The target was a DUF1878 domain-containing protein from an unclassified Bacillus, possibly represented here by a single domain. Its site was a largely helical surface of leucines, isoleucines and a phenylalanine, interspersed with polar and charged residues.

The target sequence was: MGNLENEIETLKYHNQLLLNIIKNPKASLDFLYVEKNITLAEAKRVKQICEKLNKQYQIEKAEGYMNFQPLLGQLKRELNPKLSLKEFMEACMTQGEFISLMSALSKSQ

The starting design, an 89-residue minibinder that met this surface with two helices, was: MEEELERILRELLRQQRIILRILKPRKPRFREVEEEAAETRSPEEIRREEEEILEERLERLISILEMQTRVAERMLRRLREERRRRRRR

Modelled complex:
């Protein structure tokens, strides 16, 4: 019962992503989520992690920090294990999600 | 409750079939015309290589959607079989 409902929810979520991919060829993050079988709940947790890191990034940037390696390390540790760090960051930048954060973290690699 | 799940599955299947009908006719046929003297050369060949990459992504997307449609069809069959067994026994 619960497993079937979760599978149906995931199919519904991926259907919505597929429709967005048809409309937007730059929807690389949506495509990555479908390919890696990311559930809606997992996508929400990833977004929450990125929102937290983005807030900290904006604070540190405003304070004059130039090295964001600790934030990159935190993303690597907290990111859903289904997702490769490099693929995820590239997909975010292509789709326009957390561009400033992901660009800064990408320079720290 | 189980009737709600069946209705949701039917709608998902309908949407998936519509998406497949949209995606499948978009396979380009332009590729069979050209490729001859083009080695690392022109901007047109770079665009052609980009089109090949997009075609591969589209094929993967179609394959994923076809698999998801089969999963949804199996779930629907299981729900219907369970309802029939409960009514008969």
């Amino acid at each position: 019962m619960g497993n079937l409902e979760n599978e149906i929810e995931t199919l519904k979520y991926h259907n919505q992503l597929l429709l967005n991919i048809i409309k937007n060829p730059k929807a690389s993050l949506d495509f990555l989520y479908v390919e890696k079988n990311i559930t809606l709940a997992e996508a929400k947790r990833v977004k929450q992690i990125c929102e937290k890191l983005n807030k900290q990034y904006q604070i540190e940037k405003a304070e004059g920090y130039m090295n964001f390696q600790p934030l990159l390390g935190q993303l690597k540790r907290e990111l859903n294990p289904k997702l490769s760090l490099k693929e995820f960051m590239e997909a975010c930048m292509t789709q326009g999600e957390f561009i400033s954060l992901m660009s800064a973290l990408s320079k720290s690699q | 409750m189980e009737e709600e799940l069946e209705r949701i599955l039917r709608e998902l299947l309908r949407q998936q079939r519509i998406i497949l009908r949209i995606l499948k006719p978009r396979k380009p046929r332009f590729r069979e015309v050209e490729e001859e003297a083009a080695e690392t050369r022109s901007p047109e060949e770079i665009r052609r290589e980009e089109e090949e990459i997009l075609e591969e992504r589209l094929e993967r997307l179609i394959s994923i959607l076809e698999m998801q449609t089969r999963v949804a069809e199996r779930m629907l069959r299981r729900l219907r079989e369970e309802r029939r067994r409960r009514r008969r026994r």

All structures and binding effects were computed, and experiments would be needed to confirm them. Each candidate carried mutations in the binder and was compared with the reference, the best design up to that point.

The first candidate combined glutamine 15 to glutamate with isoleucine 22 to leucine, and its predicted binding was better. Both positions lay in the first helix. Glu15 kept the hydrogen bond to target Asn15, while Leu22 reached target Ile22, which its predecessor had not steadily contacted. Binder Ile19 also settled against target Asn15. Either mutation could have contributed, and both entered the reference.

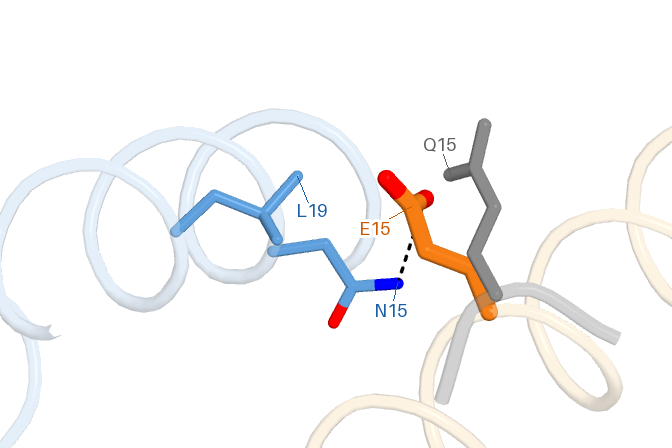
Glutamine 15 to glutamate beside target Asn15 and Leu19, with the old side chain gray, the new one orange and target residues blue. The close-ups each come from a single predicted structure, whose polar contacts are dashed; the description keeps to bonds found in a majority of the models.

With glutamate 15 to aspartate, the binder's modelled hold loosened. The hydrogen bond to target Asn15 gave way to a marginal contact, probably because aspartate, one methylene shorter, presented the same charge with too little reach. Glu15 stayed.

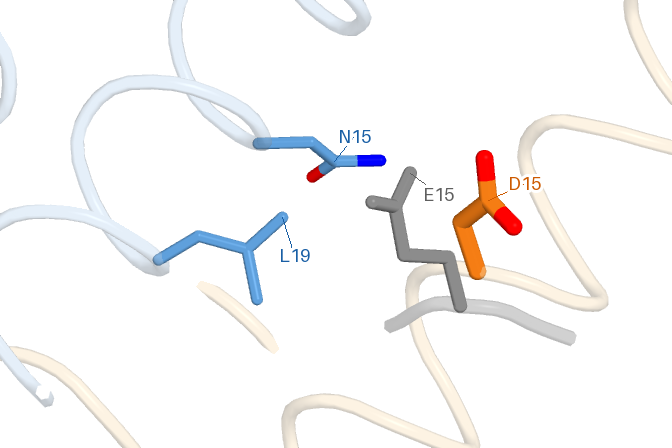
Glutamate 15 to aspartate beside target Asn15 and Leu19.

Leucine 12 to tyrosine was predicted to be highly unfavorable for binding. Leu12, in the first helix, had rested against target Leu11 and Lys12, whereas the variant could not be placed reliably on the target. The aromatic ring may have been too bulky, and leucine was retained.

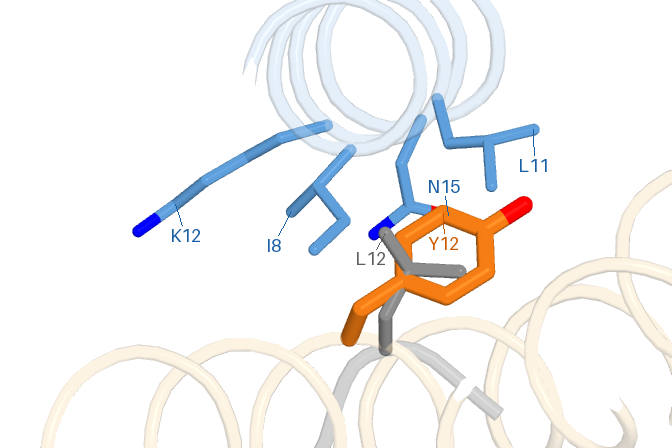
Leucine 12 to tyrosine near target Ile8, Leu11, Lys12 and Asn15.

The methionine 1 to asparagine variant was judged about equivalent to the reference in computed binding. Neither side chain at this terminal loop position made a lasting target contact, and the mutation was not adopted.

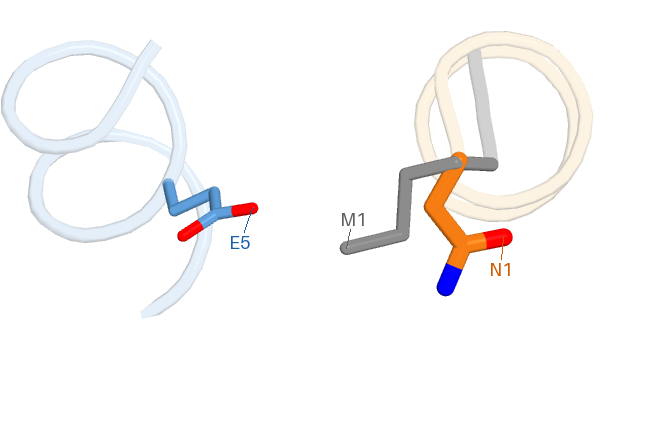
Methionine 1 to asparagine near target Glu5.

With methionine 75 to proline, the predicted hold weakened sharply. Met75 had extended from the second helix to target Leu4, Glu7 and Leu11; the variant yielded no dependable binding arrangement. Proline, lacking both methionine's reach and a backbone amide hydrogen, probably removed packing and distorted the helix. It was rejected.

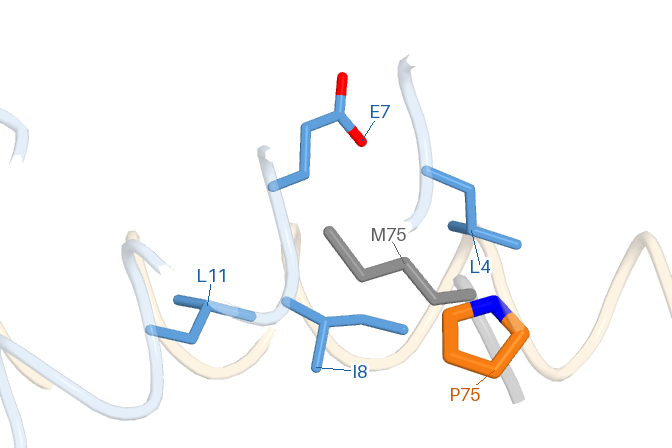
Methionine 75 to proline, overlaid on the earlier design's pose, with target Leu4, Glu7, Ile8 and Leu11.

Isoleucine 8 to glutamine was favorable for predicted binding. In the first helix, the isoleucine had only grazed target Ile8, and glutamine grazed both that residue and target Lys12. A polar group may have suited the nearby lysine, although such faint contacts did not explain the gain. Gln8 was carried forward.

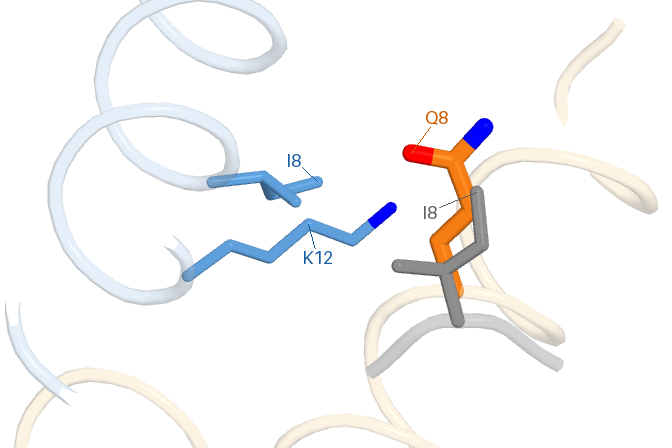
Isoleucine 8 to glutamine beside target Ile8 and Lys12.

The variant pairing glutamate 15 to glutamine with threonine 40 to glycine was expected to bind worse. Gln15 made no hydrogen bond to target Asn15, and loop position 40 had no steady contact with either side chain. The lost bond was a plausible cause, but glutamine had formed it in the starting design, and added loop flexibility could not be excluded. Neither mutation was kept.

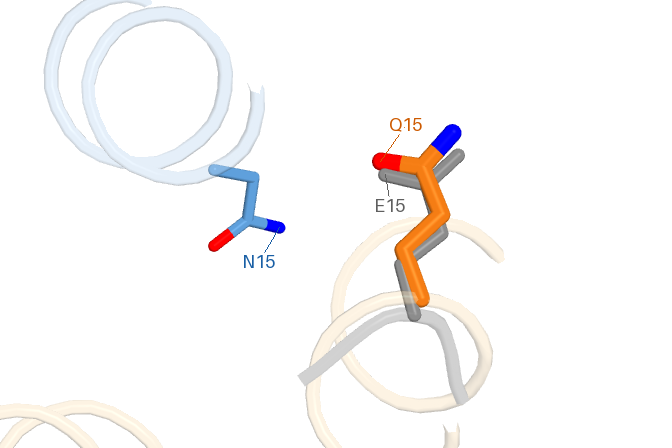
Glutamate 15 to glutamine beside target Asn15.

With isoleucine 19 to valine, the modelled hold loosened greatly. Ile19 had lain against target Asn15 and Leu19; valine met target Leu18 and Leu19 instead, and binder Glu15 lost its hydrogen bond to Asn15. Removing one carbon apparently shifted the local fit enough to disturb a neighboring polar contact. Isoleucine remained.

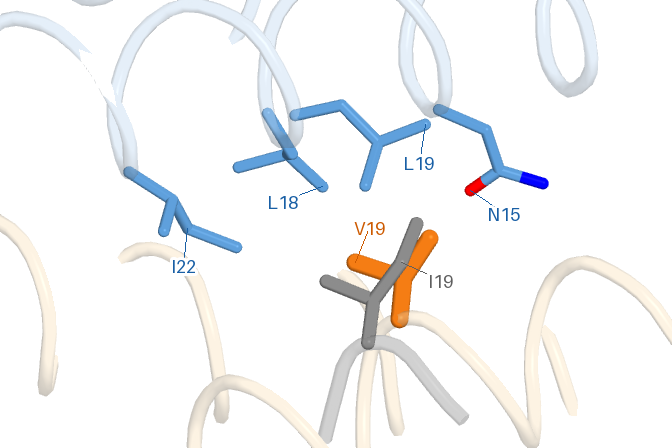
Isoleucine 19 to valine among target Asn15, Leu18, Leu19 and Ile22.

Leucine 58 to tyrosine was computed to favor binding. From the second helix, leucine had made no persistent target contact, while the longer tyrosine just reached target Ile22. Its ring may have extended the hydrophobic interface, though this light touch was thin evidence. Tyr58 joined the reference.

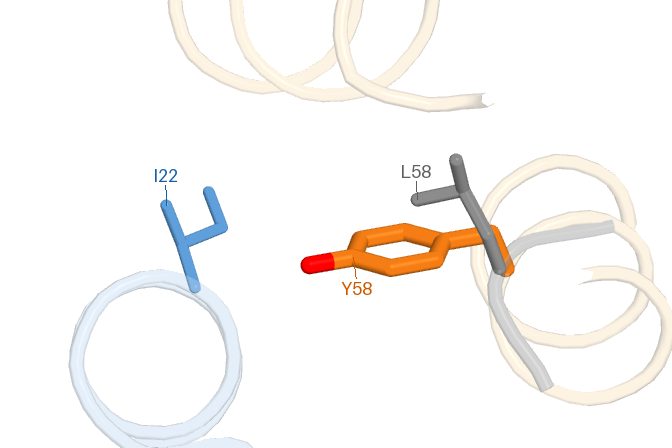
Leucine 58 to tyrosine beside target Ile22.

For the methionine 67 to glycine variant, predicted binding was essentially unchanged. Neither residue engaged the target, and glycine's usual cost to a helix, here the second, was not apparent. The reference kept methionine.

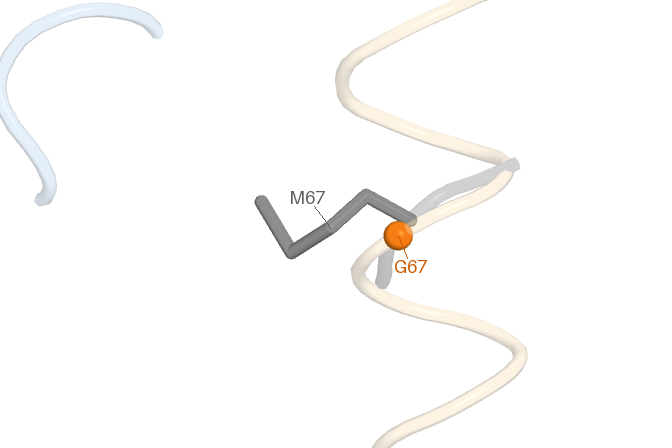
Methionine 67 to glycine, with no target residue close enough to be drawn.

With glutamine 16 to isoleucine and methionine 75 to phenylalanine, the expected hold became much weaker. Gln16 had brushed target Leu11 and Asn15, and Ile16 brushed only the latter; Phe75 preserved packing with target Leu4 and Glu7. Elsewhere, binder Leu12 gained contact with target Asn15, but binder Ile19 lost it, Ile64 left target Glu35, and Gln68 lost its hydrogen bond to target His14. These scattered losses suggested a shift across both helices, attributable to neither mutation alone. Both were discarded.

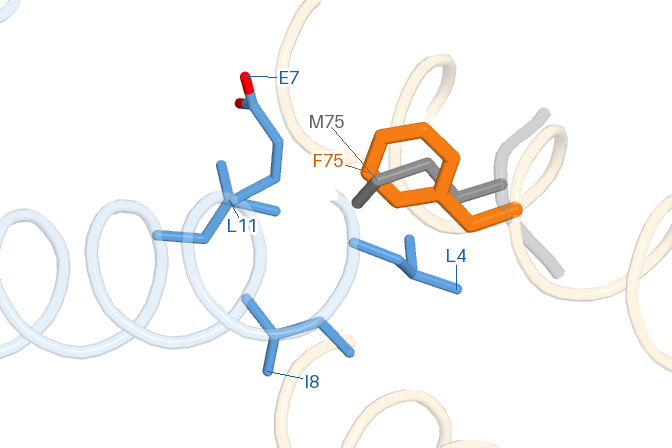
Methionine 75 to phenylalanine near target Leu4, Glu7, Ile8 and Leu11.

Glutamine 16 to aspartate together with leucine 23 to glutamate was strongly unfavorable in the predictions, and neither was adopted. Gln16 had lightly touched target Leu11 and Asn15, and Leu23 had covered target Ile22, but no trustworthy complex emerged for the variant. Two new carboxylates beside largely hydrophobic residues were probably costly to shield from water.

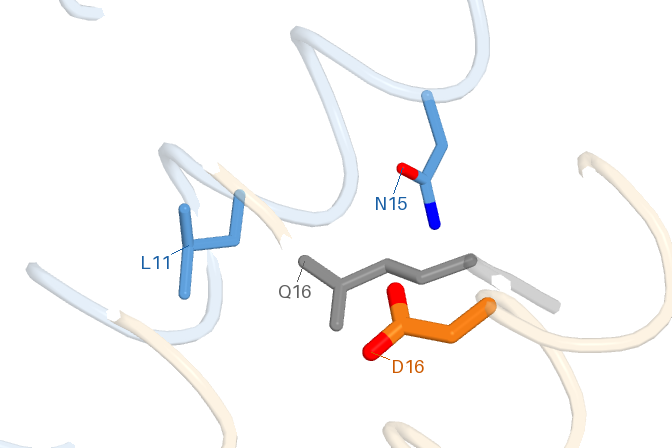
Glutamine 16 to aspartate, overlaid on the earlier design's pose, with target Leu11 and Asn15.

The variant carrying valine 71 to histidine and leucine 79 to valine was judged better in modelled binding. Both lay in the second helix. Val71 had lacked a steady partner, whereas His71 formed a hydrogen bond with target Glu7. Val79 largely withdrew from target Leu4, and binder Leu5 lost contact with target Glu5. The new bond may have outweighed the lost packing, although the mutations were not tested separately. Both entered the reference.

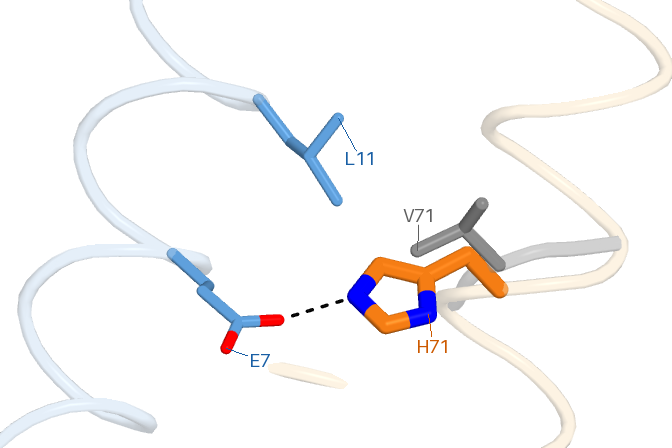
Valine 71 to histidine beside target Glu7 and Leu11.

With arginine 60 to tyrosine and glutamine 68 to alanine, both in the second helix, the predicted hold slackened. Tyr60 lay against target Phe31 and Glu35 but could not replace arginine's salt bridge to Glu35. Ala68 lost the hydrogen bond to target His14 and most contact with target Leu11, while binder Ile64 left Glu35. Aromatic packing seemingly did not repay these losses, and the pair was dropped.

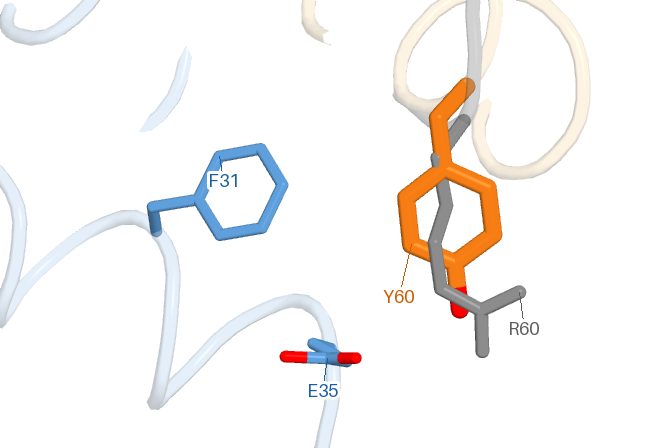
Arginine 60 to tyrosine beside target Phe31 and Glu35.

Leucine 9 to methionine with tyrosine 58 to glutamate was computed to be very unfavorable. Met9, in the first helix, preserved leucine's contact with target Ile8. By this stage Tyr58 lay against target Ile21 and hydrogen-bonded to its backbone, and Glu58 did neither. Losing the ring and hydroxyl was the likelier cause, though it was not isolated. The reference stood.

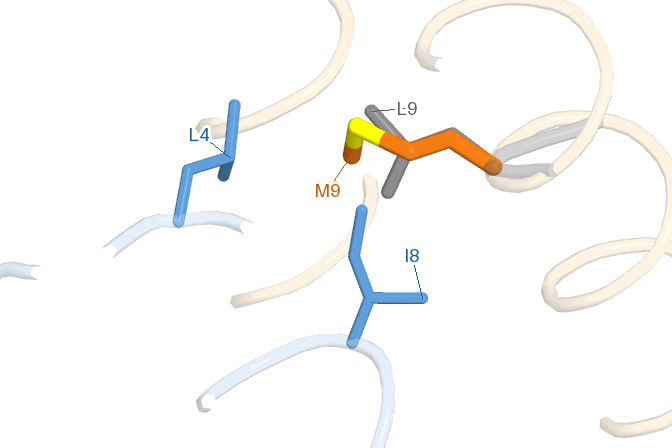
Leucine 9 to methionine near target Leu4 and Ile8.

The variant with arginine 57 to asparagine and leucine 65 to glutamine, both in the second helix, was predicted to bind worse. Asn57 maintained contact with target Phe31, but where Leu65 had packed against target Leu18, Gln65 only skimmed Leu18 and Asn15. Binder Leu5 and Arg60 gained contacts with target Glu5 and Phe31, respectively, while Tyr58 lost its backbone hydrogen bond. That loss and a polar amide facing leucine may both have contributed. Neither mutation was retained.

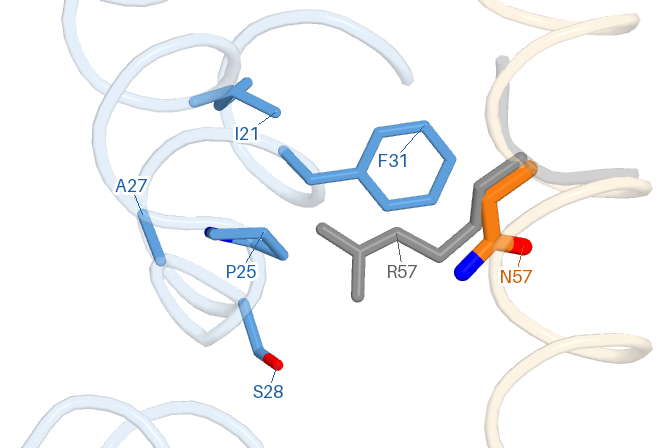
Arginine 57 to asparagine near target Ile21, Pro25, Ala27, Ser28 and Phe31.

The best design overall therefore carried Gln8, Glu15, Leu22, Tyr58, His71 and Val79. Its interface was modelled with confidence, and its predicted binding far exceeded that of the starting design.

Its sequence was: MEEELERQLRELLREQRIILRLLKPRKPRFREVEEEAAETRSPEEIRREEEEILEERYERLISILEMQTRHAERMLRRVREERRRRRRR

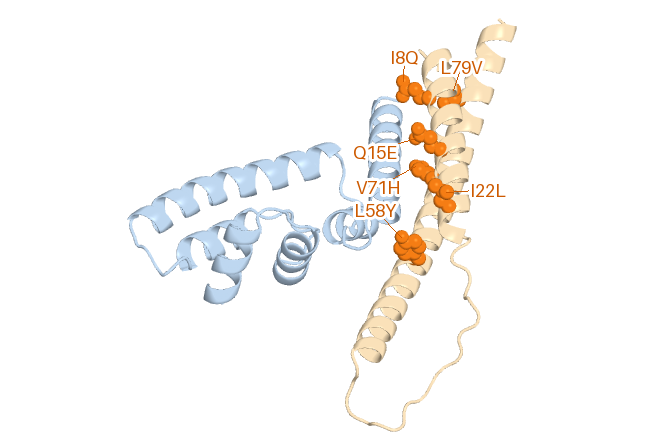
The final complex, with the target pale blue, the binder pale orange and side chains differing from the start as orange spheres.

Taken together, the predictions favored closely fitted aliphatic side chains along the target's hydrophobic surface. Binder Leu12 met target Leu11 and Lys12, Ile19 met target Asn15, Leu18 and Leu19, and Leu22 and Leu23 covered target Ile22. On the second helix, Leu61 and Leu65 shared target Leu18, while Met75 reached target Leu4 and Glu7.

Around this packing, the favored designs offered polar groups of sufficient reach: Glu15 for target Asn15, Tyr58 for the backbone of target Ile21, Arg60 for target Glu35, Gln68 for target His14 and His71 for target Glu7. Glutamine was preferred to isoleucine at binder position 8, whereas positions 1 and 67 tolerated the substitutions tried. The predictions argued against shortening binder residues 15 or 19, placing tyrosine at 12 or proline at 75 and, less certainly because those mutations came in pairs, removing polar partners or setting charged or polar groups against the target's hydrophobic residues.